The target is an oxidized purine nucleoside triphosphate hydrolase from Thermoprotei, or possibly one domain of it.

Target sequence: MWTATLCYPMRGSEVLLIYKRRGFGAGKYNGVGGKIEPNEDMWTGVKREVKEEVGLELLQVTYKGVLEFYAEEDVPDIIVHVFTSTRFRGDPKPSEEAIPQWFKIDKLPFDLMWEDDKIWLPHVLAGKTIYGRFWFKKDYSKMLSYKLDVYQ

The site is an exposed strand edge and the largely aromatic surface around it. The binder is a 67-residue miniprotein with three helices and one strand.

Starting binder sequence: MITEKQFEEGFGELLEKYAAKLPNSPNGIFVVDFESKNDPQIFKEFMDEMTELLIQFRGEEFARELQ

Here is the predicted structure of the unmutated complex.
Amino acid sequence: MWTATLCYPMRGSEVLLIYKRRGFGAGKYNGVGGKIEPNEDMWTGVKREVKEEVGLELLQVTYKGVLEFYAEEDVPDIIVHVFTSTRFRGDPKPSEEAIPQWFKIDKLPFDLMWEDDKIWLPHVLAGKTIYGRFWFKKDYSKMLSYKLDVYQ
Amino acid sequence: MITEKQFEEGFGELLEKYAAKLPNSPNGIFVVDFESKNDPQIFKEFMDEMTELLIQFRGEEFARELQ
């Protein structure tokens, strides 16, 4: 089990995603984020990951809740804390690992994203806070079931 | 141990409690301004309580995996 942050920088009607070039999830779009380091608090982790991955300096975040991912086990395999940001400095920069791209919020590339994103991400981008649990096959090839709670 | 319904109610209450403490949350949205001296500390307190609430809900199943 590991804990990660996921951040969605937003401007107007657009959201920033990264296209993963290598590694787990290569060929998919995702939010900006990664693993929290040992003894790192969540807001430090989200700032660090966004700066490292796309070069943006976050000036604020809005907490959007937590996702739990189960890979055919009784305990979560991954716990993800979700954030949005509407105030940040700099322009997104590509890296060997990721290519940032702005998308219209109503035209997200869900066919090139993890299967769960279409379930919870629209609520987050509409300003809601969520608690989501997602059950996947052990290799993450298929989502088996989910539970989603949405808060105002 | 708390029930799923108790967790859902508790999570909503924590969001409201801490949103009321942050001057940047006029509509109940939980916003943290990194240039504020107080916001990062308040967010840390929220995350500590949220983590404890999640453990109360999921602790038994987590305990089965701990060695």
């Amino acid at each position: 089990m590991w804990t990660a942050t996921l951040c969605y920088p937003m401007r107007g009607s657009e959201v920033l995603l990264i296209y993963k070039r290598r590694g787990f999830g290569a060929g998919k779009y995702n939010g900006v984020g990664g693993k929290i380091e040992p003894n790192e608090d969540m807001w430090t982790g989200v700032k660090r990951e966004v700066k490292e991955e796309v070069g943006l300096e976050l000036l604020q975040v809005t907490y959007k809740g937590v996702l739990e991912f189960y890979a055919e086990e009784d305990v979560p395999d991954i716990i993800v804390h979700v954030f949005t940001s509407t105030r940040f400095r700099g322009d997104p920069k590509p890296s060997e690992e990721a290519i940032p791209q702005w998308f219209k919020i109503d035209k997200l590339p869900f066919d090139l994203m993890w299967e769960d994103d279409k379930i919870w991400l629209p609520h987050v981008l509409a300003g809601k806070t969520i608690y989501g649990r997602f059950w996947f096959k052990k290799d993450y090839s298929k989502m088996l079931s989910y539970k989603l709670d949405v808060y105002q | 141990m708390i029930t799923e319904k108790q967790f859902e109610e508790g999570f909503g209450e924590l969001l409201e409690k801490y949103a009321a403490k942050l001057p940047n949350s006029p509509n109940g949205i939980f916003v943290v301004d990194f240039e504020s001296k107080n916001d990062p500390q308040i967010f840390k307190e929220f995350m500590d309580e949220m983590t404890e609430l999640l453990i109360q809900f999921r602790g038994e199943e987590f305990a089965r995996e701990l060695q």

The binder's strand pairs with the target backbone at V61 and Y63, and the loop after it lies against target W43 and L59. Helix 1 covers target Y131 and Y151, helix 2 runs from target W43 across to R133, and helix 3 reaches target V75 and P76. All structures and outcomes here come from computed models of the complex, not from measurement.

The first variant, F62T in binder helix 3, is predicted to be neutral. The phenylalanine rests on target P76, whereas threonine only grazes V75. That ring contact seems to contribute little, and the starting design stays in place.

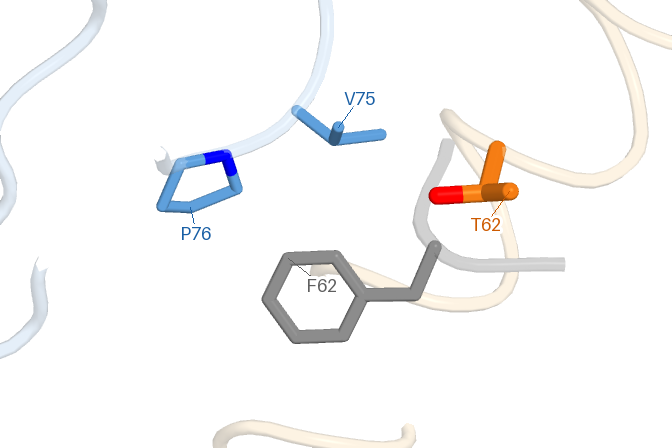
F62T beside target V75 and P76, with the old side chain in gray, the new one in orange and target residues in blue. Each close-up shows one of several predicted models, with close polar atoms joined by dashes; only those that persist from model to model count as bonds in the text.

With F34L, in the loop after the binder's strand, the modelled interface improves. Leucine keeps the ring's contacts with target W43, K47 and L58 through V61, as well as the backbone hydrogen bond to L59. Binder E35 also settles against L59. The smaller hydrophobic side chain may fit this pocket more comfortably, and it is carried forward.

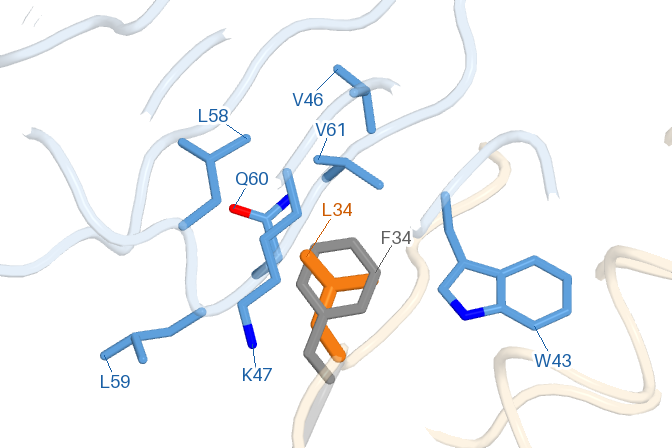
F34L among target W43, K47, L58, L59, Q60 and V61.

F30Y, on the binder's strand, is computed to be unfavorable and is dropped. Both residues lie against target Y63 and pair with its backbone, so the contacts do not explain the cost of the hydroxyl.

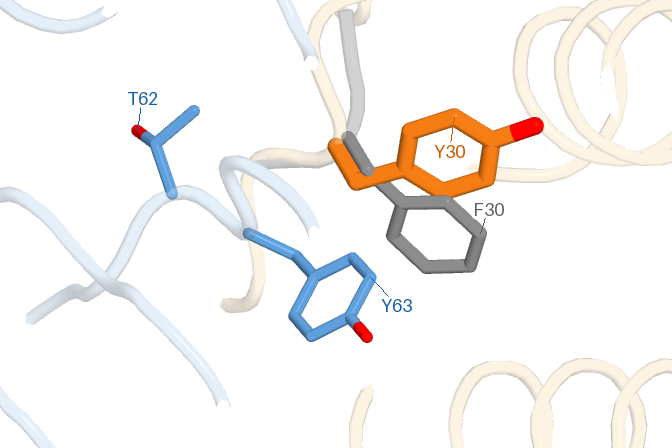
F30Y next to target T62 and Y63.

The double change F11I/F46Y is predicted to be strongly deleterious. In the best design so far, binder F11 meets target Y131 and Y151, and binder F46 meets Y63. The variant cannot be placed reliably on the target and is discarded. Either removing one ring or making the other more polar could disturb this aromatic packing.

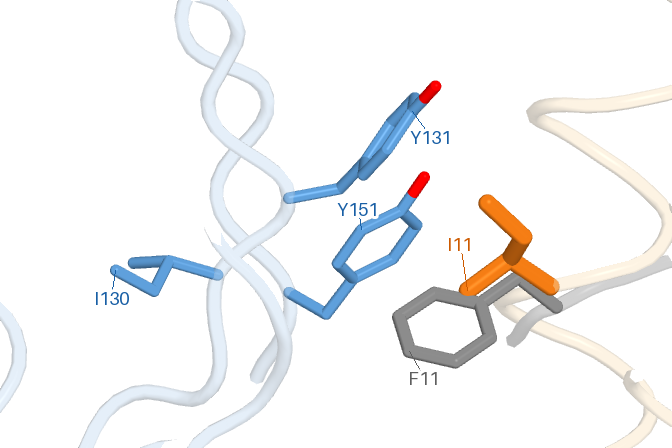
F11I with target I130, Y131 and Y151.

L34N is expected to hurt. Asparagine preserves the backbone hydrogen bond to target L59 but gives up leucine's packing, and binder F43 loses contact with target W43. A polar amide is probably a poor match for this largely nonpolar pocket, so leucine stays.

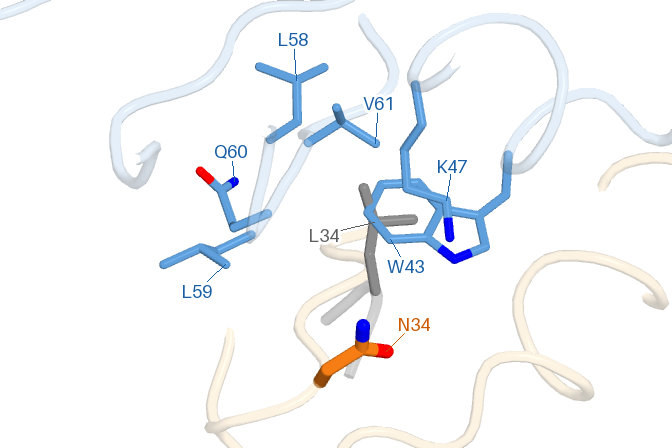
L34N among target W43, K47 and L58 through V61.

E65R, in helix 3, is predicted to be beneficial. Glutamate touches only target V75, while arginine also reaches M1 and forms a salt bridge with E73. A long, positive side chain plausibly suits this acidic neighbor better than a negative one does. The change joins F34L in the best design so far.

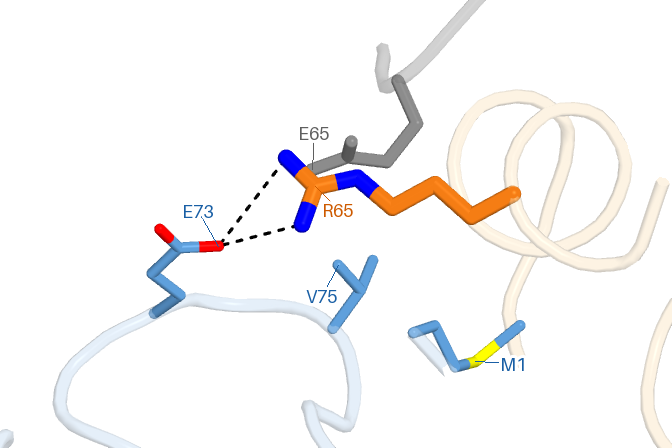
E65R near target M1, E73 and V75, with the old binder laid onto the new pose.

The modelled interface deteriorates sharply with L34Q, which is rejected. Glutamine only brushes target L59, losing both the pocket contacts and the backbone hydrogen bond. Taken with asparagine, this suggests that the position needs hydrophobic character, which a longer amide does not supply.

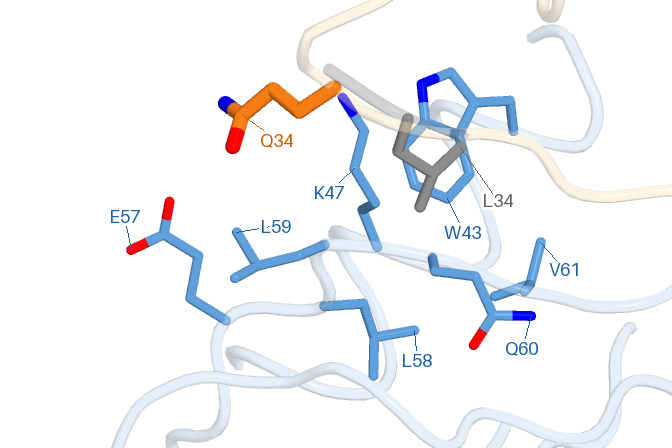
L34Q with target W43, K47 and E57 through V61.

F30R/M47A is far inferior by the score and is set aside. Binder F30 and M47 both contact target Y63, and M47 also reaches H81. The variant yields no dependable model of the complex. A charge beside Y63 or a gap left by alanine could be responsible, but the two effects cannot be separated.

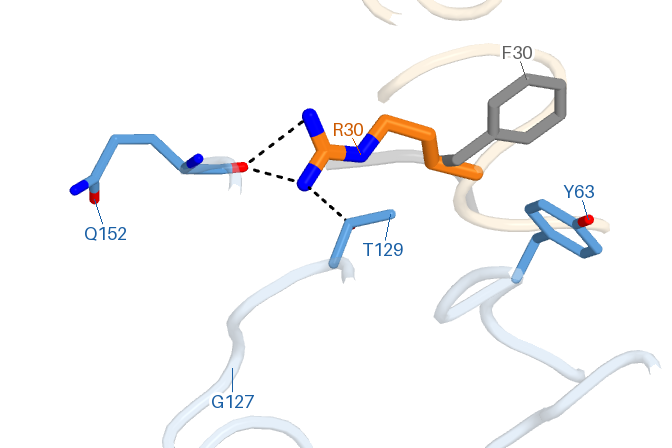
F30R with target Y63, G127, T129 and Q152.

R58H, in helix 2, is computed to be favorable. Arginine makes a salt bridge with target E68 and hydrogen bonds to Y70 and Y131, but it sits near the positive target R133. Histidine lies against E68 and hydrogen bonds to both E68 and Y131, while binder F57 gains contact with R133. Relief of charge repulsion may outweigh the lost salt bridge. The change is kept.

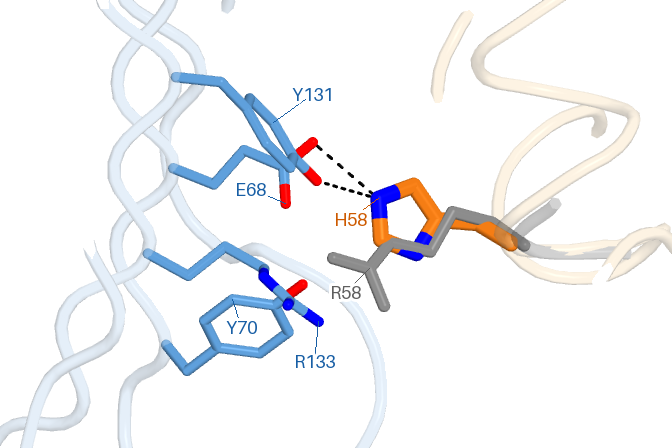
R58H among target E68, Y70, Y131 and R133.

L15F, in helix 1, leaves the modelled interface about as good as before. Leucine contacts target T129 and Y151, and phenylalanine keeps T129 while trading Y151 for Y63. The exchange appears even, and leucine remains.

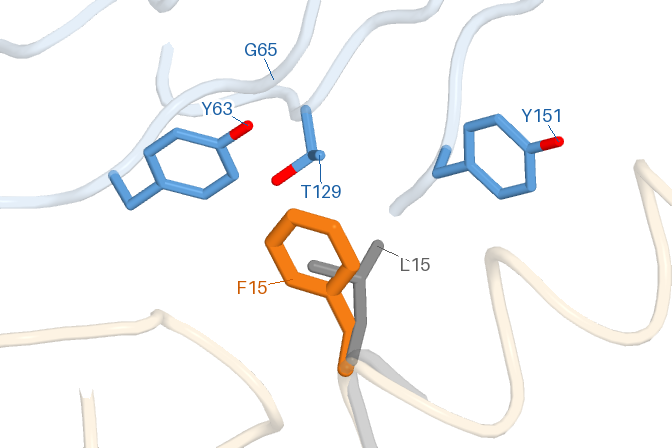
L15F with target Y63, G65, T129 and Y151.

G12S is expected to make little difference. Serine sits more fully against target Y151 than glycine does, but the backbone hydrogen bond between binder E8 and Y151 disappears. Gain and loss may cancel, and the change is not adopted.

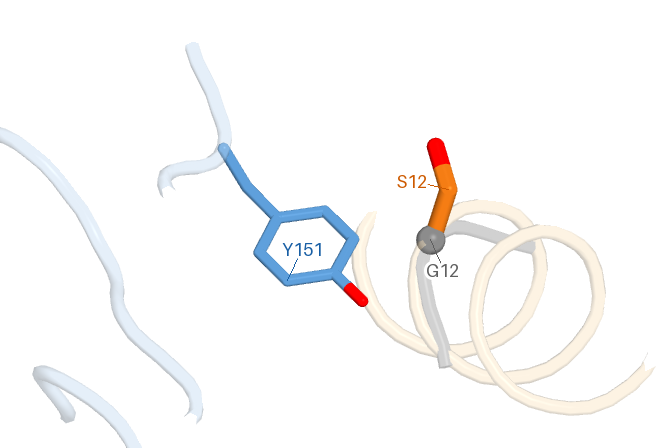
G12S beside target Y151.

F30Y, now tried alongside R65 and H58 in the binder, is again predicted to be deleterious. Tyrosine retains the backbone pairing with target Y63 but this time loses the packing against it. The hydroxyl may be hard to accommodate here, and phenylalanine stays.

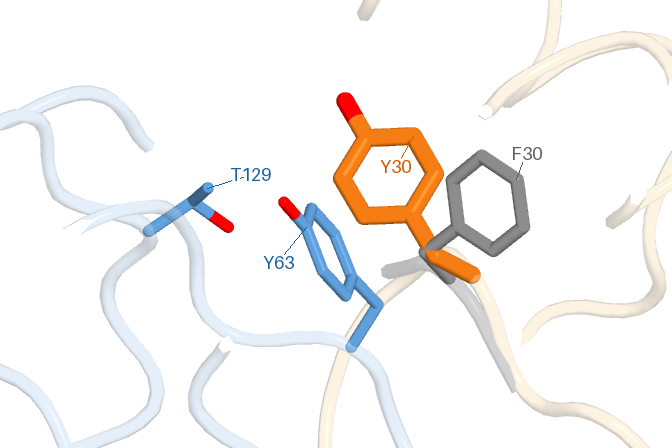
F30Y with target Y63 and T129.

P40R, at the start of helix 2, is superior by the score and is carried forward. Both residues lie against target W43, and binder M47 loses its contact with Y63, so the contacts offer no clear explanation. One possibility is that arginine's long, cationic side chain interacts well with the tryptophan ring.

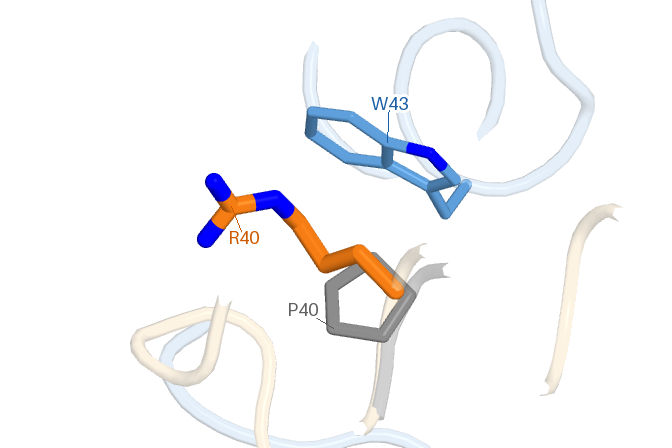
P40R beside target W43.

F30I/M50L is expected to help. Isoleucine keeps both the backbone pairing and the packing with target Y63. In helix 2, binder M50 only skims target V66, whereas L50 contacts Y63. Binder M47 regains that tyrosine as L15 loses it. Aliphatic side chains may enclose Y63 more snugly, although neither change can be credited alone. Both are kept.

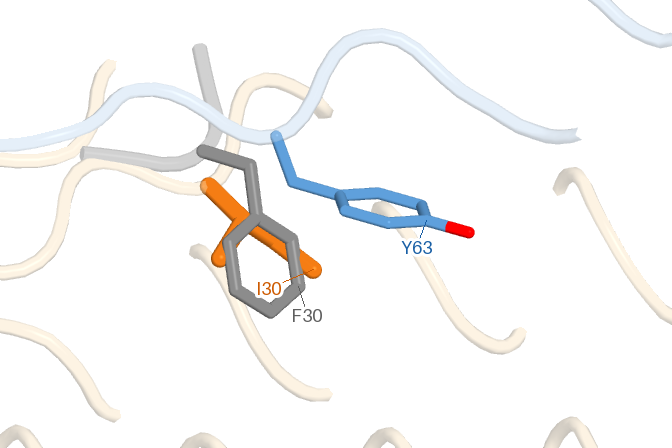
F30I beside target Y63.

F62L is computed to be neutral and is not retained. In the best design so far, the ring contacts target M1, P76 and I79, all of which leucine touches only lightly. As with threonine, close packing here seems dispensable.

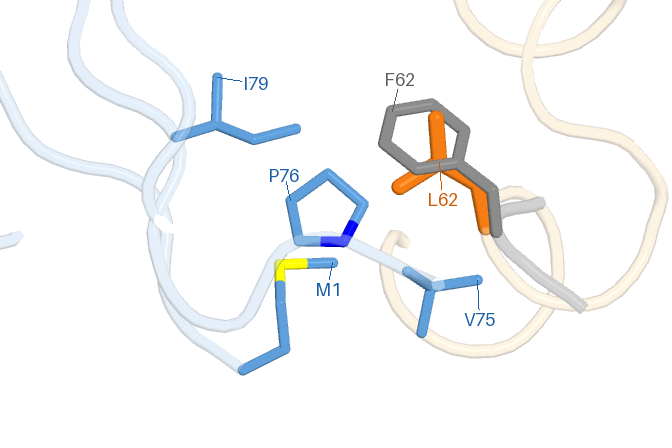
F62L among target M1, V75, P76 and I79.

E8L/R65K is level by the score with the best design so far. Binder L8 removes a negative charge near target D149 and adds contact with Y131, while binder K65 keeps target M1 and V75 but loses the salt bridge to E73. The effects could be small or offsetting, and neither change is kept.

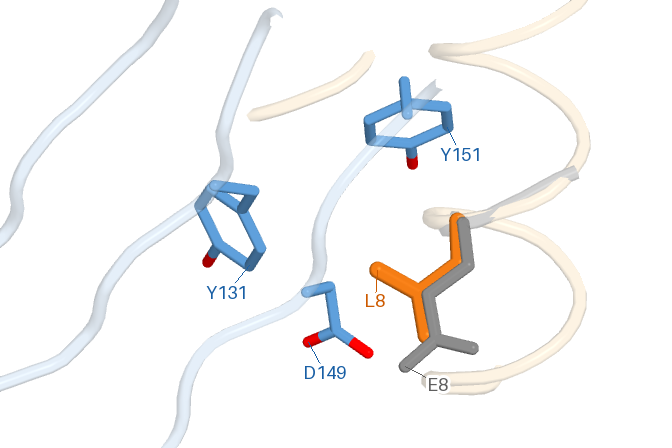
E8L with target Y131, D149 and Y151.

R65K alone is also predicted to be neutral. Lysine again contacts target M1 and V75 without bridging to E73. Arginine's advantage over glutamate therefore probably owes more to reach or overall charge than to that salt bridge, and E8L appears to matter little. Arginine stays.

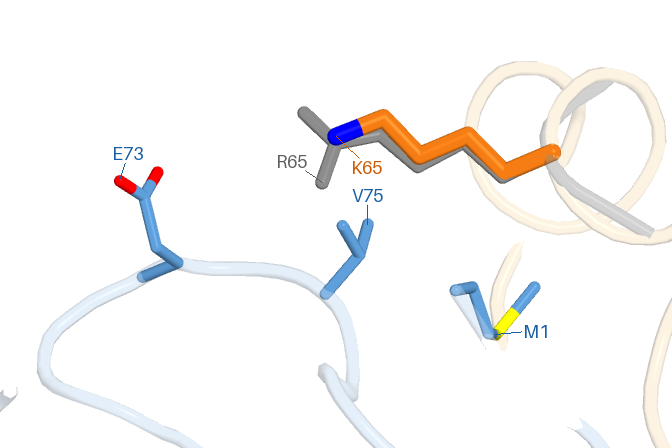
R65K near target M1, E73 and V75.

I29Q, in the loop before the binder's strand, is expected neither to help nor to hurt. Both residues make only glancing contacts around target T62 and G127, consistent with a peripheral position. Isoleucine remains.

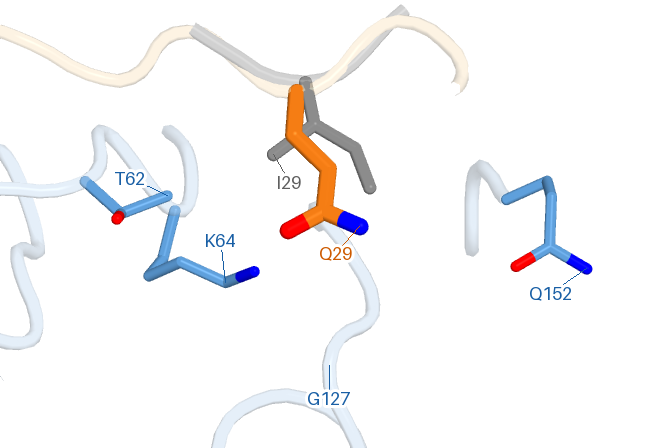
I29Q with target T62, K64, G127 and Q152.

The best design overall carries F30I/F34L/P40R/M50L/R58H/E65R. It is far superior to the start by the score, and its interface is predicted with confidence.

Final binder sequence: MITEKQFEEGFGELLEKYAAKLPNSPNGIIVVDLESKNDRQIFKEFMDELTELLIQFHGEEFARRLQ

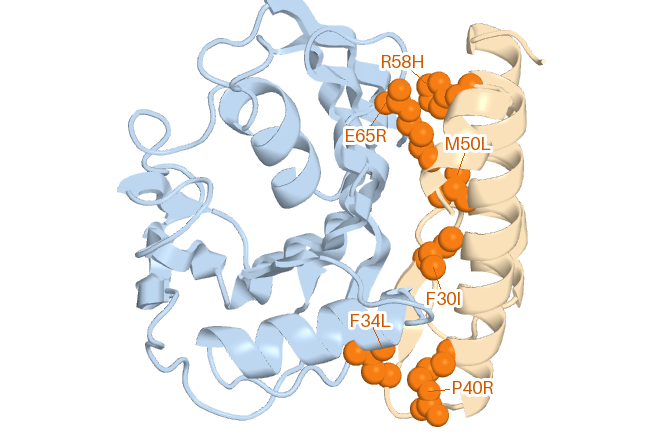
The whole final complex, with the target in pale blue, the binder in pale orange and side chains that differ from the start as orange spheres.

The predictions favor a binder that pairs its backbone with target Y63, V61 and L59 through positions 30, 32 and 34, and surrounds that strand with hydrophobic side chains. Leucine is the best residue tried at 34, in the pocket beside target W43. Around target Y63, the models prefer binder I30 and L50 as a pair, alongside F11, F43, F46 and M47. Toward the edges, they favor arginine at 40 against target W43, histidine at 58 for hydrogen bonds to E68 and Y131, and a long positive side chain at 65 near E73. Binder positions 8, 12, 15, 29 and 62 tolerate the changes tried.

The predictions disfavor polar amides at 34, tyrosine at 30, and the pairs F11I/F46Y and F30R/M47A. They also argue against like charges at two places: arginine at 58 near target R133, and glutamate at 65 near target E73.